Antibody Fv design against the SSV2p09 C-terminus

The target was the C-terminus of fuselloviral protein SSV2p09, from Saccharolobus solfataricus.

Target sequence: MINEHYYEGLQDKYDLTLYVKAKDSYYPLVWIDITGSSWTEEQSKERYGESVYAILSAKVEVAIKHDVMGRVWFIHYNDTEDKLKCISALQILNLERQGKIKKDKFERDAKSEYYLIPVSMWKNLVELRVAIKGFYQSFKEYLTRVSGK

Starting Fv, with the heavy chain (HC) and light chain (LC) each numbered sequentially: VH: DVQLQESGPSLVKPSQTLSLTCSVTGDFIFLTEWSWIRKFPGNRLEYMGYVAVFNFTYYNPSLKSRISITRDTSKNQYYLDLNSVTTEDTATYYCANSRGVYWGQGTLVTVSA VL: DIVLTQSPATLSVTPGNSVSLSCRASQSVSDLLHWYQQKSHESPRLLIKFASKLESGIPSRFSGSGSGTDFTLSINSVETEDFGMYFCQQLGGGLHTFGGGTKLEIK

In silico complex, binder last:
């Protein structure tokens, strides 16, 4: 009774979907998209004073439409730190509300809006791992409660 | 099916704290965003705020010093606390999921001396 | 904050006729706009999600259109059960603000 059709098609919008198996069903926990604009760092530093990575605003809008903003995560490879970094759709929206980022158009893609997110605002990949563990633990607790009535 | 039900007092005195509970069945509240909305006399709706994963909250700026939205995932409930109420806070209070598909039945709260 | 302005405030219609209700946003909300119906003593009921998608169980005489700042809810051949309040709600900003509503009433 926890499999939901309102997640239909969401796996086609992002690069990866992480599932947990519950009996004969799969329940999606998080969706992950890997961002990969190879020229974003150099151009963004000239325009914004530090490196930024761009995320299509449409991908954040998909998370809003499916009410999964805290469960959609973006990952990029940070060349300078030689590390993977992450940020959730919910964190992006909260930054926008705080006035710390805004939607903008890139020079070479005038039809699409992007969230331009300075590298200093991206999180260590450990935060995604903690989020996955937290969702998994809460999900197991829910299954125990439902089976116990 | 998802069901939401508001509970709490129907009468609160000015300067007190209005506290309401939303009980959710049929869905897991920790996974998504859960809202409080109120309807004033005269049919005006006001979005009060939400609580989300990792206990992130967002509050209507007009309420930010008075409002607290919290949750208890072990009870599958979330809560509204509105402090320092006045007669202008008299309204029907609804809990709802942030998608707007599921709403509680609403509870009228009157603030009166 | 994003302000939603609904017009007209009141719309009188004879059953069987068609109507259109307007919602205008102070800034673009893309297609992140919902339409609700609320009858007296009832909770709001979601009609149209994301500007144009009909919610499950809603009659096909309801439709939505628009994007950005200008949105329309259309009711083809109004029935007596359709009278009541109609609200738009935007989800493009962090605060999910509502419009002031349009009252649909019998002429």
């Amino acid at each position: 009774m926890i499999n939901e059709h309102y997640y239909e098609g969401l796996q086609d919008k992002y690069d990866l979907t992480l599932y947990v198996k519950a009996k004969d069903s799969y329940y999606p926990l998080v969706w992950i998209d890997i961002t990969g604009s190879s020229w974003t760092e150099e151009q963004s530093k000239e325009r914004y004073g530090e490196s930024v990575y761009a995320i299509l605003s449409a991908k954040v809008e998909v998370a809003i439409k499916h009410d999964v903003m805290g469960r959609v995560w973006f990952i990029h490879y940070n060349d300078t730190e030689d590390k993977l970094k992450c940020i959730s759709a919910l964190q992006i929206l909260n930054l926008e509300r705080q006035g710390k980022i805004k939607k903008d158009k890139f020079e070479r893609d005038a039809k699409s809006e992007y969230y331009l997110i300075p590298v200093s605002m991206w999180k260590n990949l450990v935060e995604l791992r903690v989020a996955i563990k937290g969702f998994y633990q809460s999900f197991k607790e829910y299954l125990t409660r439902v089976s116990g009535k | 099916d998802v069901q939401l039900q508001e509970s709490g007092p129907s009468l609160v005195k000015p300067s007190q704290t209005l506290s309401l509970t939303c009980s959710v069945t049929g869905d897991f509240i920790f996974l998504t965003e859960w809202s409080w909305i109120r309807k004033f006399p005269g049919n005006r709706l006001e979005y009060m705020g939400y609580v989300a994963v990792f206990n992130f909250t967002y509050y209507n700026p007009s309420l930010k010093s008075r409002i607290s939205i919290t949750r208890d995932t072990s009870k599958n409930q979330y809560y509204l606390d509105l402090n320092s109420v006045t007669t202008e806070d008299t309204a029907t209070y609804y809990c709802a999921n942030s998608r707007g598909v599921y709403w509680g039945q609403g509870t009228l709260v009157t603030v009166s001396a | 904050d994003i302000v939603l302005t609904q017009s007209p405030a009141t719309l009188s219609v004879t059953p069987g006729n068609s109507v259109s209700l307007s919602c205008r946003a102070s800034q673009s909300v893309s297609d992140l706009l919902h339409w609700y119906q609320q009858k007296s003593h009832e909770s709001p009921r979601l009609l149209i999600k994301f500007a144009s998608k009909l919610e499950s169980g809603i009659p096909s005489r309801f439709s939505g259109s628009g994007s950005g700042t200008d949105f329309t809810l259309s009711i083809n051949s109004v029935e007596t059960e359709d009278f009541g309040m109609y609200f738009c709600q935007q989800l493009g900003g962090g605060l999910h603000t509502f419009g002031g509503g349009t009252k649909l009433e019998i002429k």

All structures and outcomes here were computed, and none was confirmed by experiment.

Step 1. With HC glutamate 33 changed to glutamine in CDR-H1, predicted binding weakened. The change replaced a negative charge with a neutral amide of similar size. Neither version settled into a reliable position on the target, so there were no contacts to explain the loss. The starting design remained the current lead.

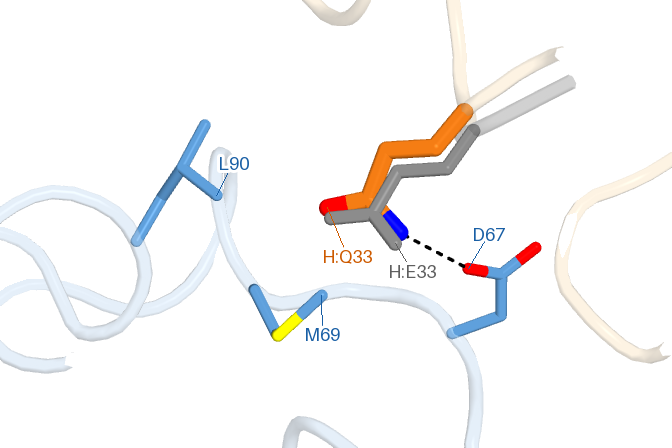
HC glutamate 33 to glutamine, with the old side chain in gray, the new one in orange and target Asp67, Met69 and Leu90 in blue. These views use one predicted model apiece and draw its polar contacts as dashes; the text goes by what most predictions agree on, which may be fewer bonds.

Step 2. For the HC phenylalanine 28 to tyrosine variant, also in CDR-H1, predicted binding strength seemed about level with the current lead. The tyrosine lay against target Tyr142, Arg145 and Val146, but the lead's placement was too uncertain for a comparison of contacts. The added hydroxyl offered no clear advantage and was not kept.

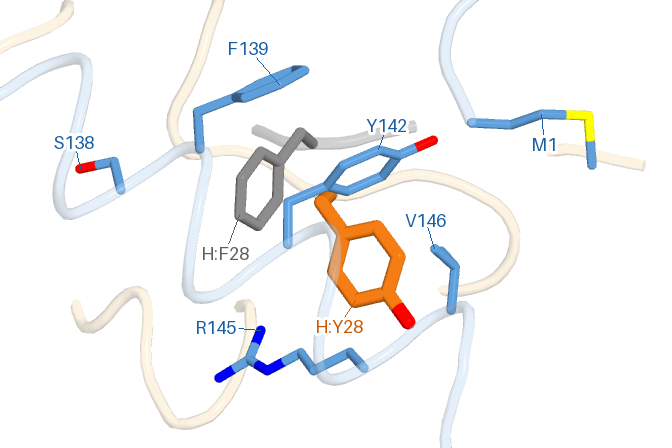
HC phenylalanine 28 to tyrosine, shown with target Tyr142, Arg145 and Val146.

Step 3. Changing HC leucine 31 to phenylalanine in CDR-H1 was predicted to make the Fv a tighter binder than the current lead. Where the leucine version had no dependable placement, the new ring rested against target Arg71, Phe135 and Phe139, and its backbone hydrogen-bonded to Arg71. A broad, flat side chain probably suited this patch of aromatic rings and the long stem of the arginine. This variant became the current lead.

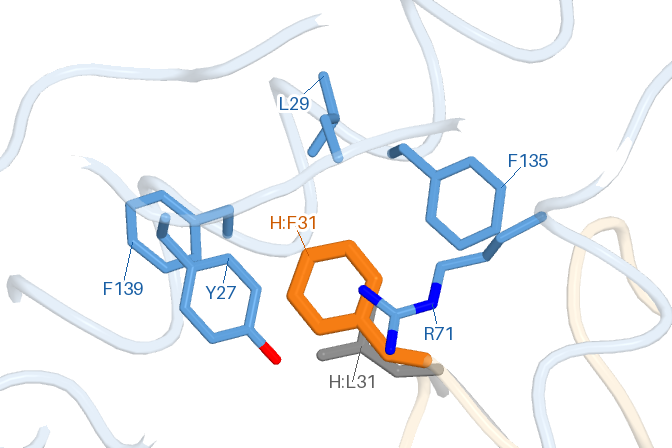
HC leucine 31 to phenylalanine, shown with target Arg71, Phe135 and Phe139.

Step 4. The predicted outcome for HC glutamate 33 to serine, compared with the current lead, was a large gain. The glutamate had touched target Met69 while holding its negative charge close to that of target Asp67. Serine gave up the Met69 contact and hydrogen-bonded to Asp67 through both side chain and backbone. Relief of repulsion probably helped, but glutamine had also removed the charge and fared worse, albeit in the unsettled starting design. The serine's short reach and well-placed hydroxyl may therefore have mattered too. It was carried forward.

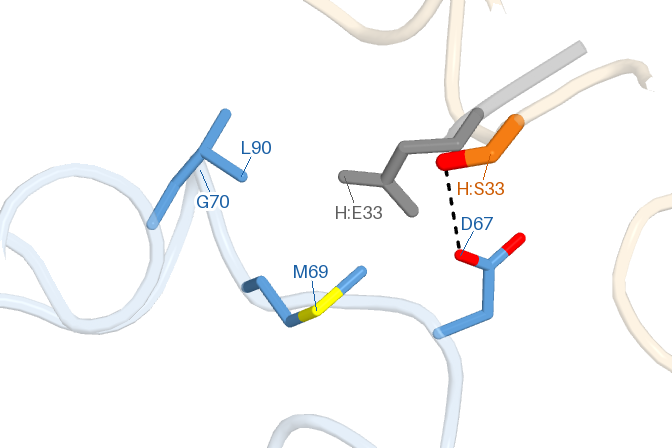
HC glutamate 33 to serine, shown with target Asp67 and Met69.

Step 5. Against the current lead, the HC serine 98 to phenylalanine variant in CDR-H3 won on predicted affinity. The serine had made no consistent contact, whereas the ring reached target Ile64, Asp67 and Met69. It likely covered nonpolar surface on the isoleucine and methionine that the small residue had left open. Elsewhere, HC Phe54 picked up target Gly134 and HC Phe30 lost target Phe135. The change joined the lead.

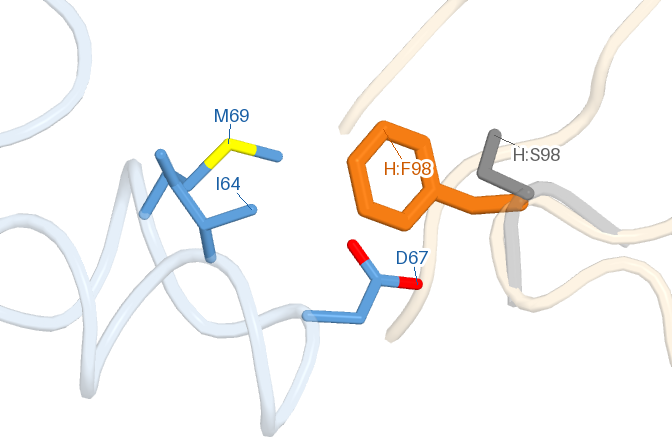
HC serine 98 to phenylalanine, shown with target Ile64, Asp67 and Met69.

Step 6. The HC phenylalanine 56 to methionine variant in CDR-H2 was predicted to bind the target about as strongly as the current lead. Both side chains leaned on target Leu90, which suggested that a flexible hydrophobic chain could serve there as well as a ring. The lead kept its phenylalanine.

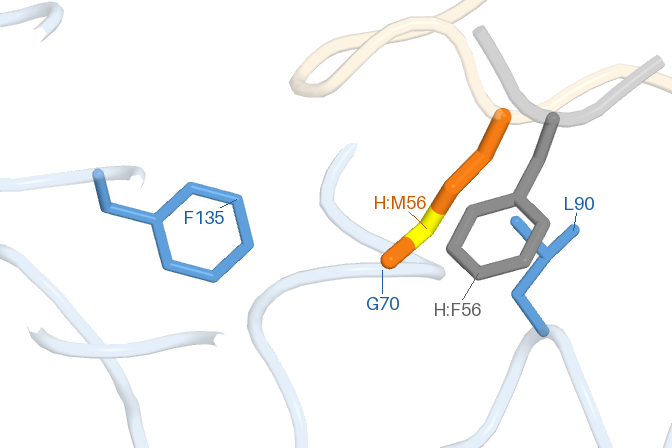
HC phenylalanine 56 to methionine, shown with target Gly70, Leu90 and Phe135.

Step 7. With LC glycine 94 changed to arginine in CDR-L3, modelled binding weakened. The glycine had only grazed target Glu96 and Arg97. The arginine hydrogen-bonded to the backbone of both and lay against Arg97, while HC Phe30 regained target Phe135 and HC Phe54 lost target Gly134. These contacts did not account for the loss, though a positive charge beside Arg97 or reduced loop flexibility might have been costly. The change was dropped.

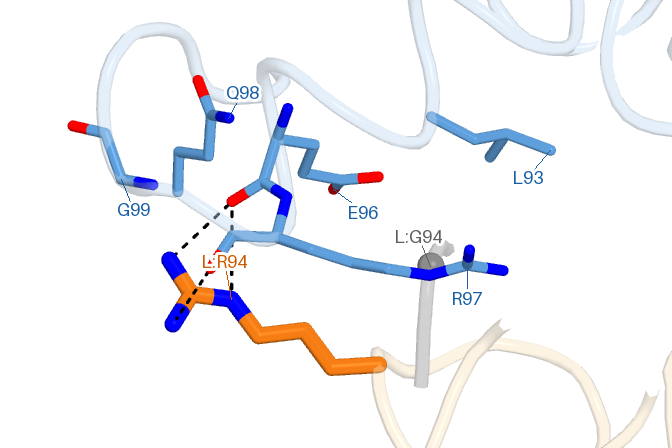
LC glycine 94 to arginine, shown with target Glu96 and Arg97.

Step 8. For the LC glycine 93 to proline variant, one position earlier in that loop, computed binding strength seemed roughly equal to that of the current lead. The glycine had brushed target Leu93, Glu96 and Tyr115. Proline sat more fully against Leu93 and Glu96 and made a backbone hydrogen bond to target Arg97, while HC Phe31 gained contact with target Phe135 and lost it with Tyr142. The closer fit brought no evident benefit, and the glycine stayed.

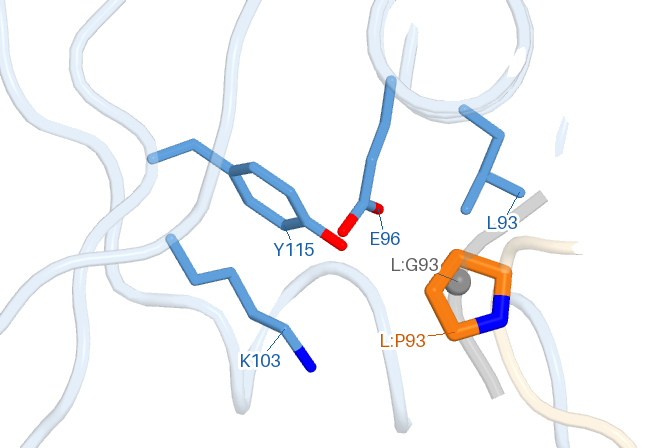
LC glycine 93 to proline, shown with target Leu93, Glu96 and Tyr115.

Step 9. Changing HC phenylalanine 98 to asparagine was expected to make the Fv a looser binder than the current lead. The asparagine formed a hydrogen bond to target Asp67 but lacked the ring's packing against Ile64, Asp67 and Met69. The polar bond apparently could not repay the lost nonpolar contact, and phenylalanine was retained.

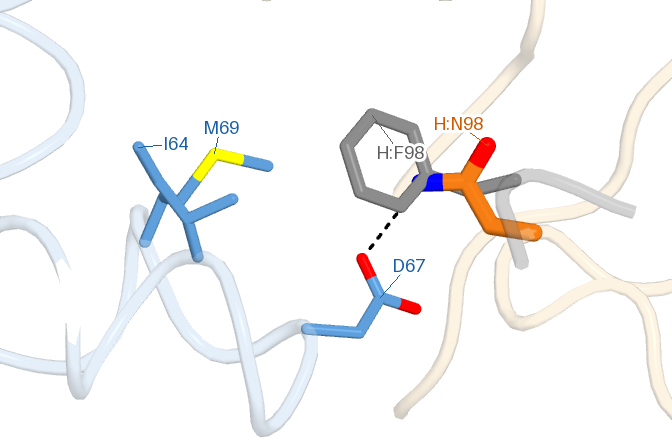
HC phenylalanine 98 to asparagine, shown with target Ile64, Asp67 and Met69.

Step 10. The computed outcome for LC histidine 96 to proline in CDR-L3, relative to the current lead, was a gain. Neither residue touched the target consistently, so contacts did not explain it. Proline restricts the backbone and may have steadied the loop or altered how the LC met the HC. This variant became the current lead.

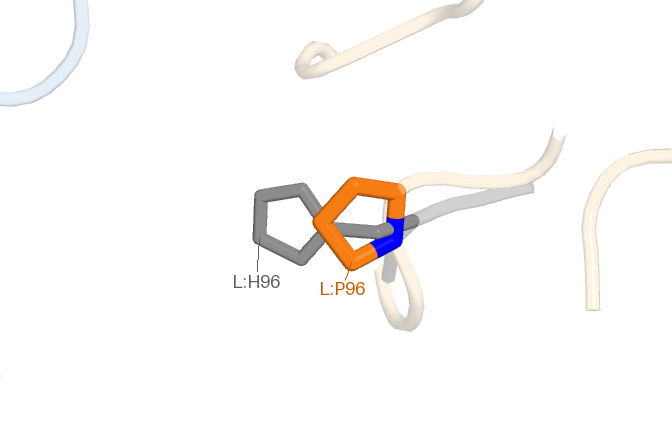
LC histidine 96 to proline, with no target residue near enough to be drawn.

Step 11. Against the current lead, the HC tyrosine 50 to histidine variant in CDR-H2 lost on predicted affinity. The tyrosine had packed against target Met69 and Arg97 and hydrogen-bonded to the latter. Histidine held no lasting contact, probably because it was too short to span the gap. Other contacts went too: HC Phe31 with target Arg71, HC Phe56 with target Asn94, and the backbone hydrogen bond from HC Thr73 to target Arg145. HC Thr32 newly touched target Tyr6. The lead was unchanged.

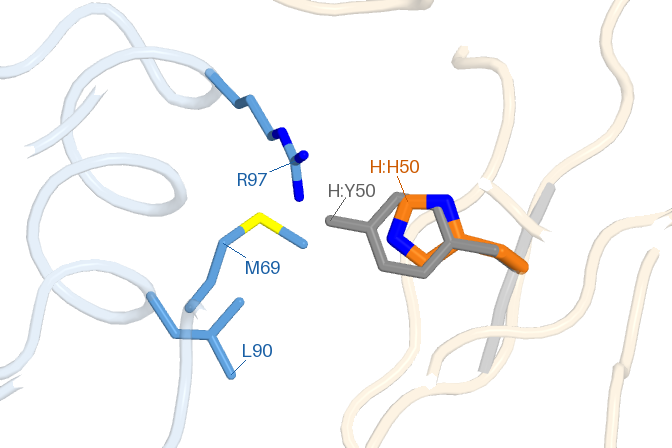
HC tyrosine 50 to histidine, shown with target Met69, Leu90 and Arg97.

Step 12. The HC phenylalanine 54 to serine variant, also in CDR-H2, was predicted to bind the target less strongly than the current lead. The ring had covered target Ala131, Gly134 and Phe135, where the small alanine and glycine left room on the helix for a bulky partner. Serine only skimmed Phe135, and HC Tyr50 lost its hydrogen bond to target Arg97. Uncovering this nonpolar patch was the likely cost, and the change was not kept.

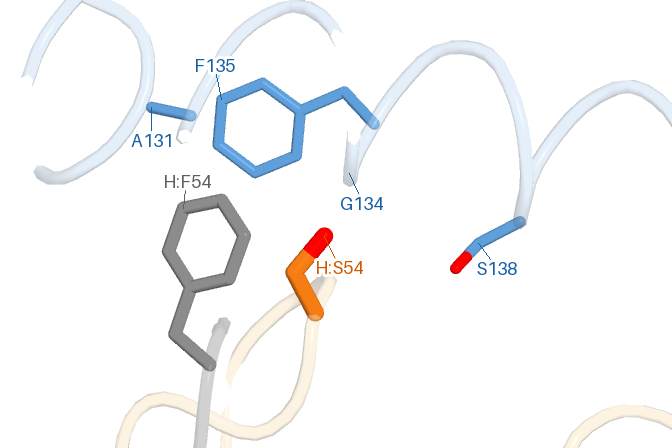
HC phenylalanine 54 to serine, shown with target Ala131, Gly134 and Phe135.

Step 13. With HC phenylalanine 98 changed to alanine, predicted binding weakened sharply. Alanine scarcely reached target Asp67 and left Ile64 and Met69 altogether. LC Leu32 also lost target Ile64 and HC Phe56 lost target Asn94, although LC Gly94 gained a backbone hydrogen bond to target Arg97. Serine, asparagine and alanine had each trailed phenylalanine here, suggesting that the site needed bulk as well as nonpolar character. Phenylalanine stayed.

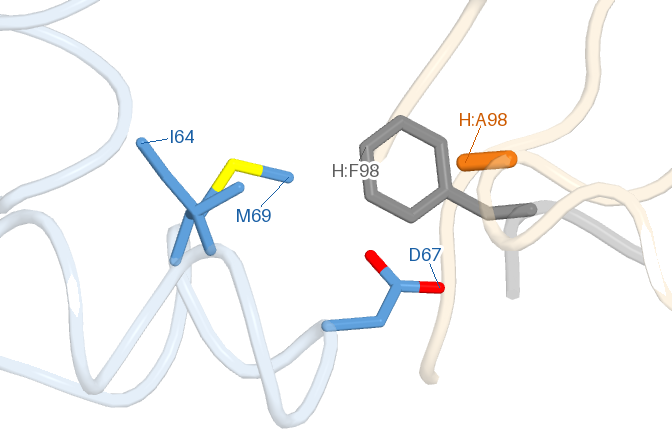
HC phenylalanine 98 to alanine, shown with target Ile64, Asp67 and Met69.

Step 14. For the HC aspartate 27 to leucine variant in CDR-H1, predicted binding strength seemed on a par with the current lead. Both residues made only glancing contact with target Met1, so charge and hydrophobicity probably mattered little at this edge. The change was not adopted.

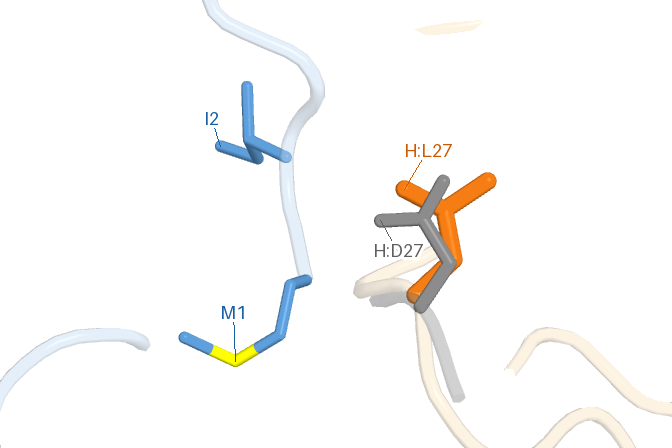
HC aspartate 27 to leucine, shown with target Met1 and Ile2.

The best design overall was the lead from step 10. It carried HC leucine 31 to phenylalanine, HC glutamate 33 to serine, HC serine 98 to phenylalanine and LC histidine 96 to proline. It was predicted to bind far better than the starting design, with a confidently modelled interface.

Final sequence: VH: DVQLQESGPSLVKPSQTLSLTCSVTGDFIFFTSWSWIRKFPGNRLEYMGYVAVFNFTYYNPSLKSRISITRDTSKNQYYLDLNSVTTEDTATYYCANFRGVYWGQGTLVTVSA VL: DIVLTQSPATLSVTPGNSVSLSCRASQSVSDLLHWYQQKSHESPRLLIKFASKLESGIPSRFSGSGSGTDFTLSINSVETEDFGMYFCQQLGGGLPTFGGGTKLEIK

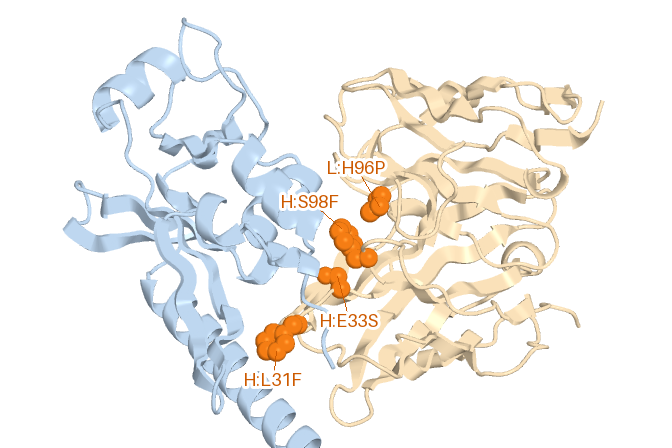
The whole final complex, with the target in pale blue, the Fv in pale orange and side chains that differ from the start as orange spheres.

The predictions favored aromatic side chains over the target's nonpolar helical surfaces: HC Phe98 on Ile64 and Met69, HC Phe31 on Arg71, Phe135 and Phe139, and HC Phe54 on Ala131, Gly134 and Phe135. They also favored a small hydrogen-bonding residue at HC 33 for target Asp67, and tyrosine at HC 50 to reach target Met69 and Arg97. Proline at LC 96 helped without steady contact. At the LC side of the interface, Ser30 hydrogen-bonded to target Glu61, Asp31 formed a salt bridge with target Lys65, and Leu32 and Phe50 added packing, though none of these was varied.

HC 27, 28 and 56 and LC 93 each tolerated the substitution tried. The predictions disfavored glutamate or glutamine at HC 33, smaller or polar replacements for the rings at HC 50, 54 and 98, and arginine at LC 94 beside target Arg97, despite the hydrogen bonds it added.